Redesigning a minibinder against Delphacidae peptidyl-tRNA hydrolase

The target is peptidyl-tRNA hydrolase from Delphacidae: MASPIIQYVLLRKDLQKKYKYSMGTVIAQVCQACLAANERFKTKPETVQYLKNYQSMPRVILQVDDEKALQQAEELLKSNNLDYHVWVEHPEVQTSIALRPYSESNVEEYMICFKLYK

The starting minibinder is: SESEEMSPEKRRALIAIARKMLRRLRQRKGMSPEERRRERQRIREALHAAEDDDEAFEALKKLAA

This is the structural model for those sequences.
């Protein structure tokens, strides 16, 4: 049975406390990271299929504690040749990482190691 | 929790364990999508417990062996 195409996002849990971001600003980080990743990897077949099925675009938001944890997550993605985009909120705050859309079974062993954002 | 940075070796081991457990879950028959989701969440929780608890990590290694 074919695995669904899903988009994973890693989001820093400390943004409101450290930078006094509003909840809306934190939510925007997810949106911006996803849009950037989708544009950056727009020619990948899974991205094309994910966006064409716009009535059902499953997404999982995972948390990392802070900037160091986000950077460690990036190293994990890079070392496993996964495609992603790091969102940098002006002027220099790395807030989130969105993977491009992937078949869930191809990436879930890396993503399951992160807690769901609560 | 706010634990110390995990060693690269432990992270690689946890990913290998996750791969085995997820493969076994995908091969199980007769599970509804809801049952699969619940089992995936149990795997996630077990992997996270193992990050901060050496006894849990050793137990998880035995289970995945």
């Amino acid at each position: 049975m074919a695995s669904p195409i899903i988009q994973y996002v890693l989001l820093r849990k400390d943004l409101q406390k450290k930078y006094k971001y509003s909840m809306g600003t934190v939510i925007a980080q997810v949106c911006q990271a996803c849009l950037a990743a989708n544009e950056r990897f727009k020619t990948k077949p899974e991205t094309v299929q994910y966006l064409k099925n716009y009535q059902s675009m499953p997404r999982v938001i995972l948390q990392v504690d802070d900037e160091k944890a986000l950077q460690q997550a990036e190293e994990l993605l890079k070392s496993n040749n996964l495609d992603y985009h790091v969102w940098v909120e002006h002027p220099e705050v790395q807030t989130s990482i969105a993977l491009r859309p992937y078949s869930e079974s191809n990436v879930e062993e890396y993503m399951i190691c992160f807690k769901l954002y609560k | 929790s706010e634990s110390e940075e995990m060693s690269p070796e432990k992270r690689r081991a946890l990913i290998a364990i996750a791969r085995k457990m997820l493969r076994r879950l995908r091969q199980r028959k007769g599970m509804s999508p809801e049952e699969r989701r619940r089992e995936r969440q149990r795997i996630r929780e077990a992997l996270h417990a193992a990050e901060d608890d050496d006894e849990a990590f050793e137990a998880l290694k035995k289970l995945a062996a």

All structures here are computed, and every verdict on binding comes from a prediction of the interface rather than a measurement.

1. What does R11K/L22F do to the starting binder? Prediction: It ranks worse. Both positions are in the binder's first helix, where R11 only grazes target L76 and L22 lies against target E108, E109 and I112. The variant cannot be placed reliably on the target, so there are no new contacts to show which replacement is responsible. The starting design remains the incumbent, the design to beat.

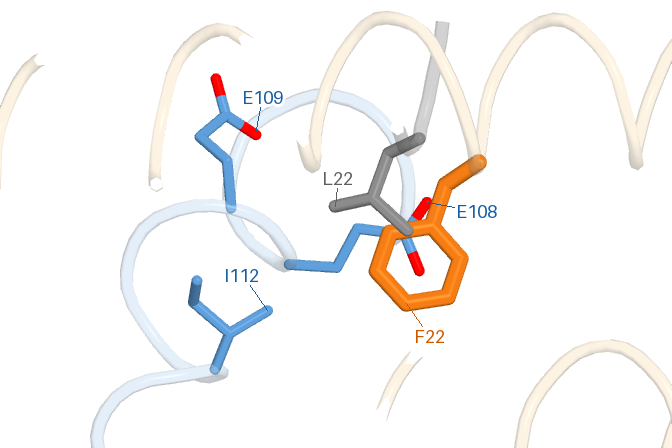
L22F beside target E108, E109 and I112, with the old side chain in gray, the new one in orange and target residues in blue. In every panel, a dashed line is a polar contact in that particular model; only those that persist from model to model count as bonds in the text.

2. How does the binder fare with R19L/L47H? Prediction: Binding is reduced. Binder R19, in the first helix, forms a salt bridge with target E109, while binder L47, in the second, rests on target I112. Leucine cannot pair with a charge, and histidine is more polar than the leucine it replaces. Either could explain why no dependable complex emerges.

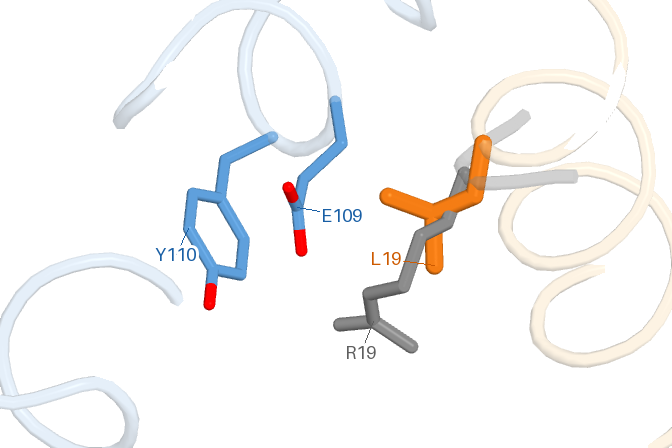
R19L with target E109 and Y110.

3. And with R19I/Q41R? Prediction: This variant is expected to be a weaker binder. Isoleucine also removes the positive charge facing target E109, whereas Q41, in the binder's second helix, had only brushed target L116. The binding position becomes uncertain, and the lost salt bridge is a plausible cause.

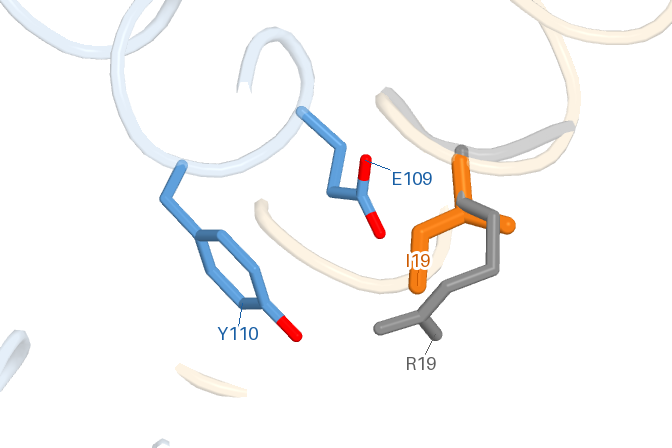
R19I laid onto the earlier design's pose, near target E109 and Y110.

4. What comes of R44V/H48E in the binder's second helix? Prediction: The pair is expected to hurt. Binder R44 lies across target I112 and L116 and hydrogen-bonds to the backbone of F114. Binder H48 sits against target C113, F114 and K115, bonding to the backbone of the first two. Valine has neither arginine's reach nor its hydrogen-bond donors, and glutamate cannot donate to a backbone carbonyl, which may be why the model finds no convincing fit.

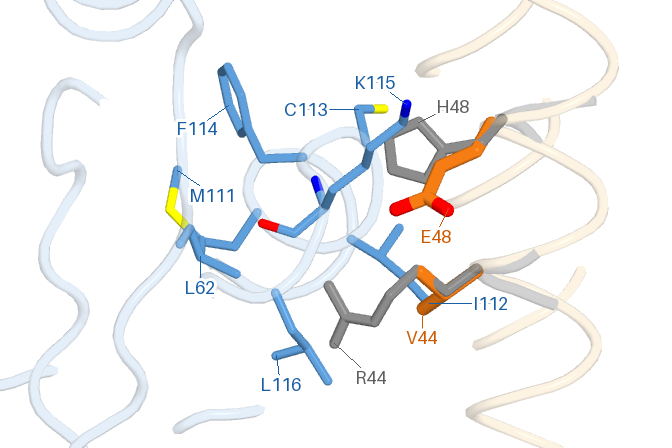
R44V/H48E laid onto the earlier design's pose, with target L62 and the stretch from M111 to L116.

5. Where does A18E/R19K leave the binder? Prediction: It ranks below the incumbent, which is still the starting design. Binder A18 and R19 both touch target E109. Lysine preserves the positive charge, but glutamate puts a negative one beside that acidic residue. Repulsion is a reasonable guess, though the modelled complex is too uncertain to confirm it.

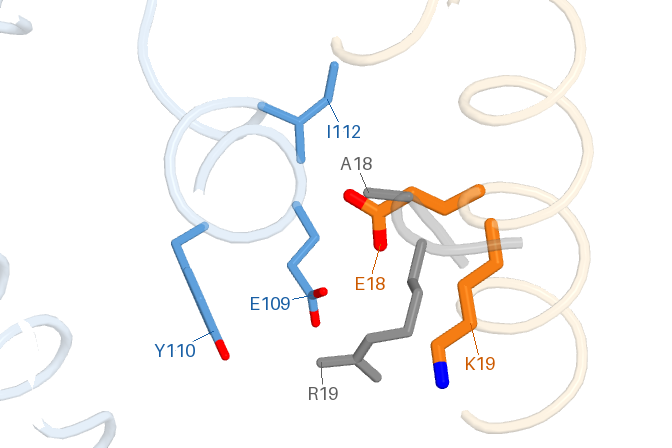
A18E/R19K among target E109, Y110 and I112.

6. What is the effect of R19K/R44Y? Prediction: Binding is greatly improved, and this variant becomes the incumbent. Binder K19 keeps the salt bridge to target E109 and also leans on E108. Binder Y44 gives up arginine's hydrogen bond to the target F114 backbone, but adds L62 and M111 to the contacts with I112 and L116. An aromatic ring probably suits this hydrophobic patch, although the two replacements share the credit. The whole binder also shifts: its I15 leaves target L76 and Y110 for E109, its A18 meets I112, its R26 reaches S3, and its E5 loses a salt bridge to K68.

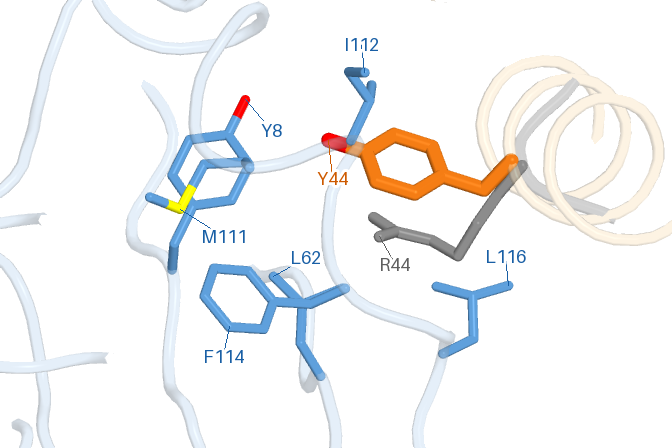
R44Y with the old binder laid onto the new pose, among target Y8, L62, M111, I112, F114 and L116.

7. How does the new incumbent respond to R26H/P33V? Prediction: The variant ranks far worse, with no trustworthy placement on the target. R26, in the binder's first helix, lies along target S3, P4 and S105 and forms salt bridges with E104 and E108. Histidine is shorter and mostly uncharged, so it is unlikely to preserve those bridges. Binder P33, in the second helix, has no lasting contact with the target, but replacing it could affect the fold.

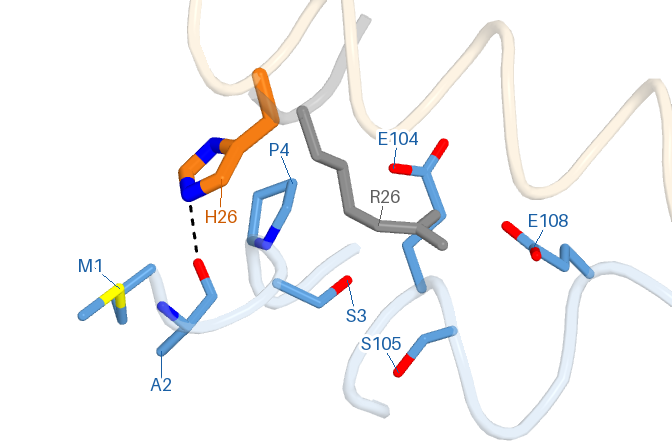
R26H with target S3, P4, E104, S105 and E108.

8. What happens with A18S/L22I in the binder's first helix? Prediction: A much weaker binder is expected. In the incumbent, binder A18 touches target I112 and binder L22 touches target E108. Serine brings a hydroxyl to a nonpolar contact, isoleucine branches closer to the backbone, and both favor helices less than the residues they replace. These are only possible causes, since the variant's orientation is unresolved.

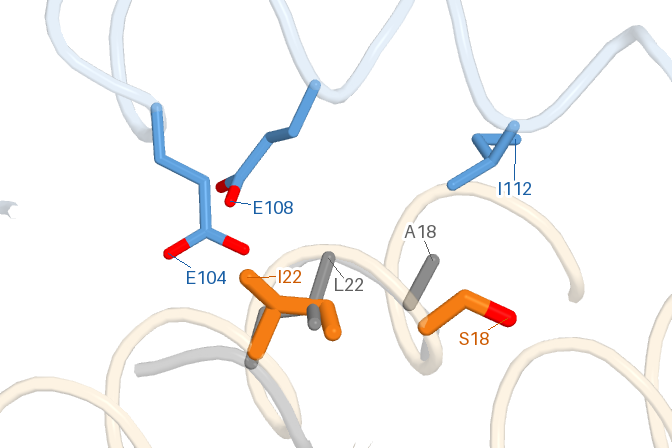
L22I and A18S laid onto the earlier design's pose, near target E104, E108 and I112.

9. What does L22F/L47R bring? Prediction: It is expected to help, and both replacements join K19 and Y44 in the incumbent. Binder F22 keeps leucine's contact with target E108 and extends to I112. Binder R47 still rests on target I112 and now hydrogen-bonds to its backbone, which a leucine side chain cannot do. Either gain could matter. L22F was also part of variant 1, which ranked worse, so its value may depend on the shifted pose or the accompanying replacement.

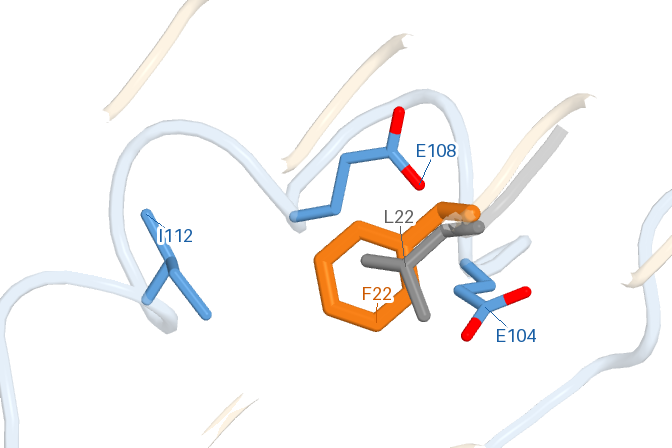
L22F with target E104, E108 and I112.

10. How does I43V/H48E compare? Prediction: Binding is sharply reduced. Binder I43 had skimmed target I112, and valine loses that light touch. Binder H48 had hydrogen-bonded to the backbone of target I112 and F114 while lying against C113, F114 and K115. E48 keeps only the K115 contact, adding a bond to the target L116 backbone and a salt bridge to K118. Elsewhere, binder R47 gains a bond to the target F114 backbone, but binder I15 parts from target E109, K19 from E108 and R26 from E104. The gains apparently fail to cover these losses.

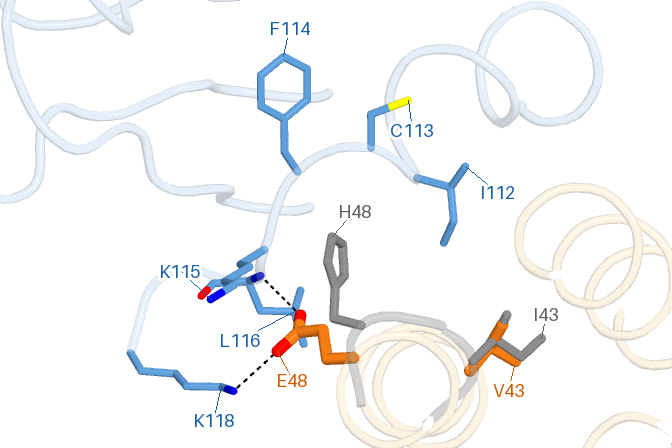
H48E and I43V along the target stretch from I112 to L116, with K118.

11. What about R28D/H48E? Prediction: It ranks worse than the incumbent. Binder position 28 is in a loop and stays clear of the target with either side chain. Binder E48 again touches target K115 and pairs with K118, while binder Y44 picks up target V60. Histidine's backbone hydrogen bonds are again missing. Every variant with H48E has lost ground, which suggests that those bonds are worth more than the salt bridge.

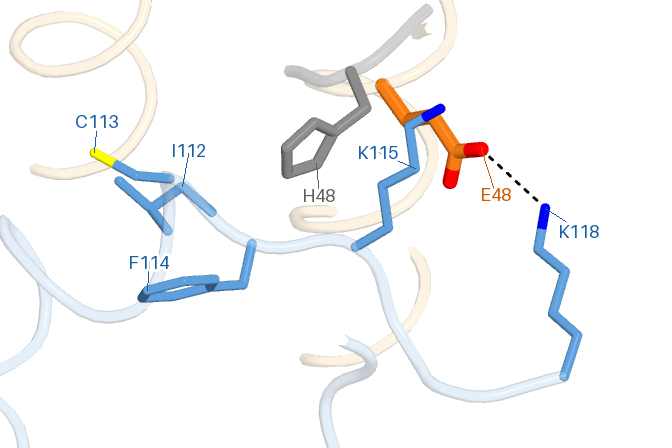
H48E with target I112, C113, F114, K115 and K118.

12. What follows from R11M/Y44R? Prediction: The pair is expected to hurt badly, and the binder no longer settles into a clear position. Binder R11 makes no consistent contact in the incumbent, whereas binder Y44 covers target L62, M111, I112 and L116. Restoring arginine trades a ring for a flexible, charged chain on that hydrophobic patch, the likelier source of the loss.

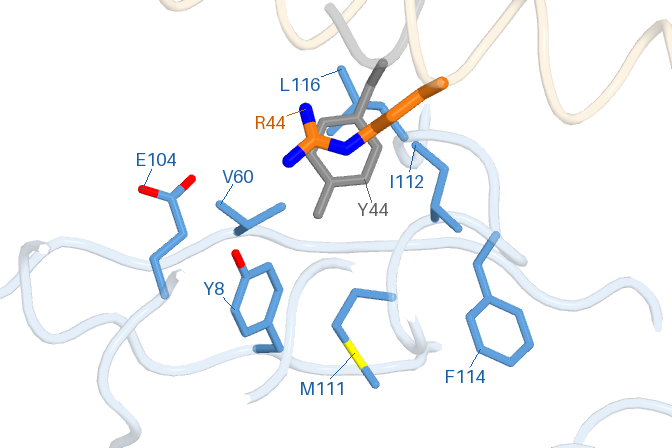
Y44R among target Y8, V60, M111, I112, F114 and L116.

13. How does Q27F/Y44W rank? Prediction: Far below the incumbent. Position 27, in the binder's first helix, only grazes target M1 before and after. Binder W44 keeps tyrosine's partners, reaches target Y8 and hydrogen-bonds to the F114 backbone, while binder R40 loses contact with target I6. The larger ring may fit awkwardly, but these contacts do not explain so large a drop.

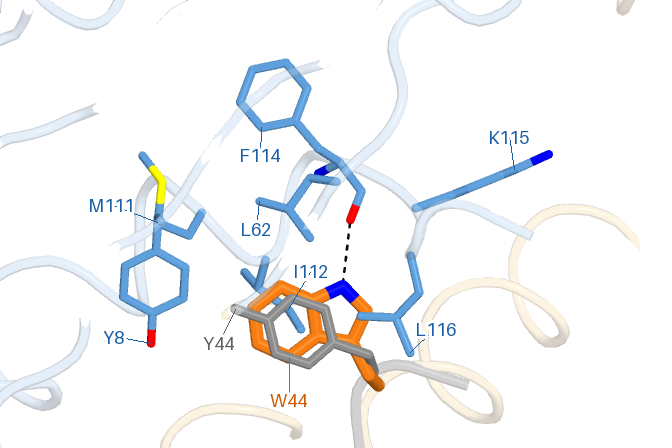
Y44W among target Y8, L62, M111, I112, F114 and L116.

14. What does R26H/Q41N do? Prediction: Binding falls steeply, and the complex cannot be modelled with any assurance. Binder Q41 rests on target L116 in the incumbent, and the shorter asparagine may not reach it. R26H has now accompanied large losses with different partners, which points to the binder's salt bridges with target E104 and E108 as important.

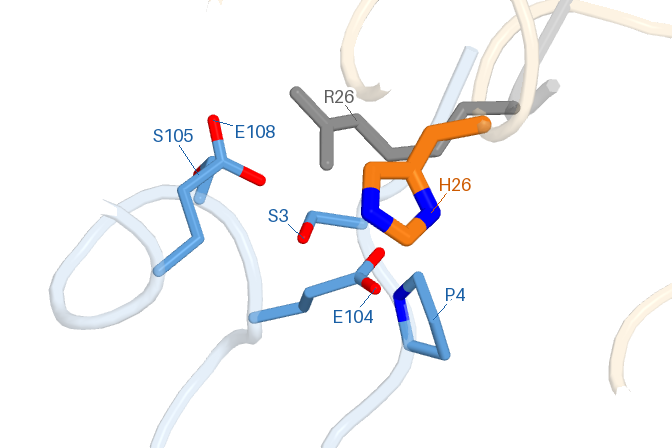
R26H laid onto the earlier design's pose, with target S3, P4, E104, S105 and E108.

15. What is the outlook for K19Y/Q41L? Prediction: This is expected to be a far weaker binder, and its position on the target is in doubt. Binder K19 touches target E108 and pairs with E109, a charge pairing that tyrosine cannot make. Leucine at binder position 41 seems chemically compatible with target L116, so suspicion falls mainly on the lost lysine.

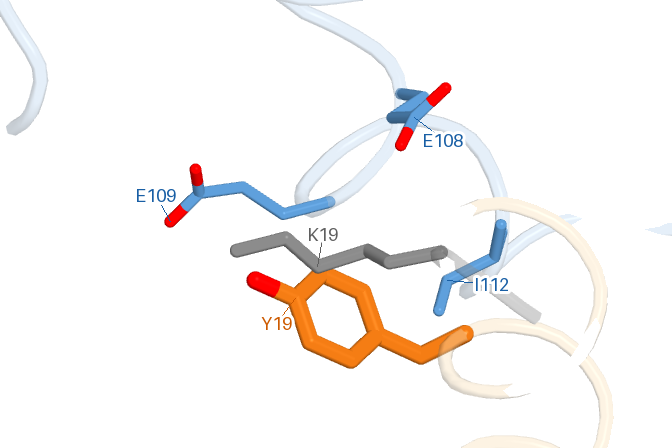
K19Y with target E108, E109 and I112.

16. How does the binder take S1G/F22Y? Prediction: It ranks much worse and yields no reliable complex. Binder S1 is at the chain's tip and holds no regular contact with the target. Binder F22 lies against target E108 and I112, where tyrosine's added hydroxyl might crowd the site or be buried without a suitable partner.

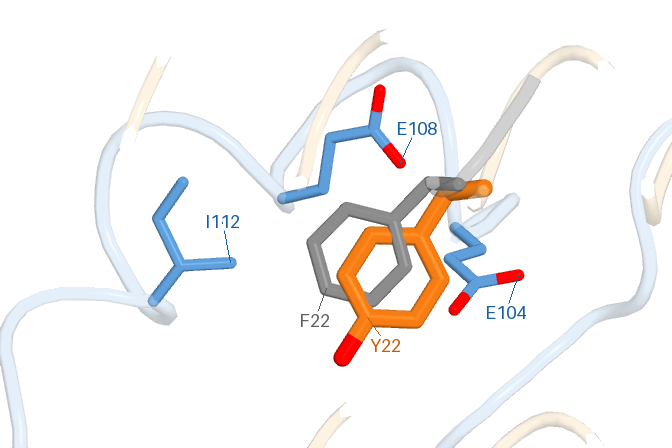
F22Y with target E104, E108 and I112.

17. What results from K19N/R47I? Prediction: Binding is greatly reduced, with the binder's placement again unclear. Asparagine cannot reproduce binder K19's salt bridge to target E109, and an isoleucine side chain cannot make binder R47's hydrogen bond to the target I112 backbone. Either loss, or both, could account for the result.

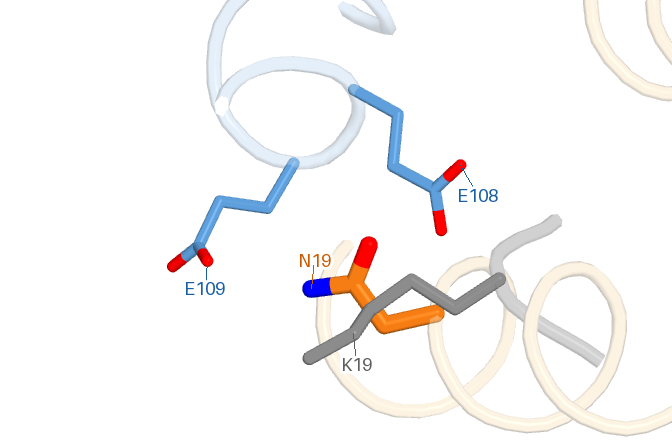
K19N with target E108 and E109.

The best design overall is variant 9, which carries R19K/L22F/R44Y/L47R. It ranks far above the start, and its interface is predicted with confidence.

Its sequence is: SESEEMSPEKRRALIAIAKKMFRRLRQRKGMSPEERRRERQRIYEARHAAEDDDEAFEALKKLAA

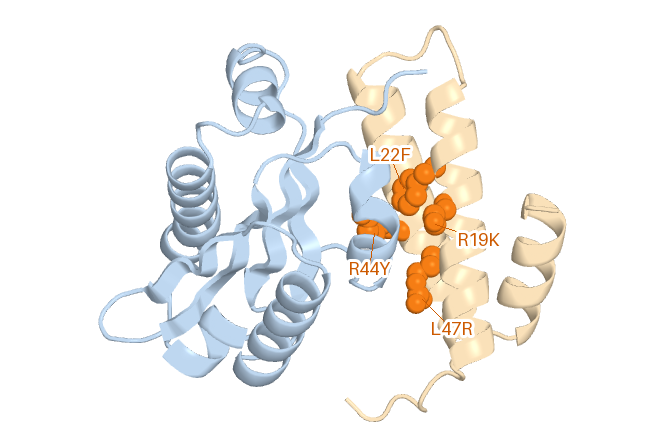
The final complex, with the target in pale blue, the binder in pale orange and the side chains that differ from the start as orange spheres.

What does this target want from a binder? The predictions favor positive charge facing its acidic helix: binder K19 against target E109, binder R26 against E104 and E108, and binder R40 against E104. They also favor nonpolar cover around target I112, with a small alanine at binder position 18, phenylalanine at 22 and tyrosine at 44, the last extending over target L62, M111 and L116. Side chains able to hydrogen-bond to the target backbone at I112 and F114 are preferred at binder positions 47 and 48, where arginine and histidine serve. At the margins, binder I15 touches target E109, binder Q41 rests on target L116, and binder E45 pairs with target K118.

The predictions disfavor uncharged residues at binder position 19, histidine at 26, glutamate at 48, and glutamate or serine at 18. Close substitutes are risky too, as variants with tyrosine at 22 or tryptophan at 44 rank far worse, the latter despite added contacts. Because every variant changes two residues, these preferences are inferences, best supported where a replacement recurs with different partners and the same direction of predicted effect.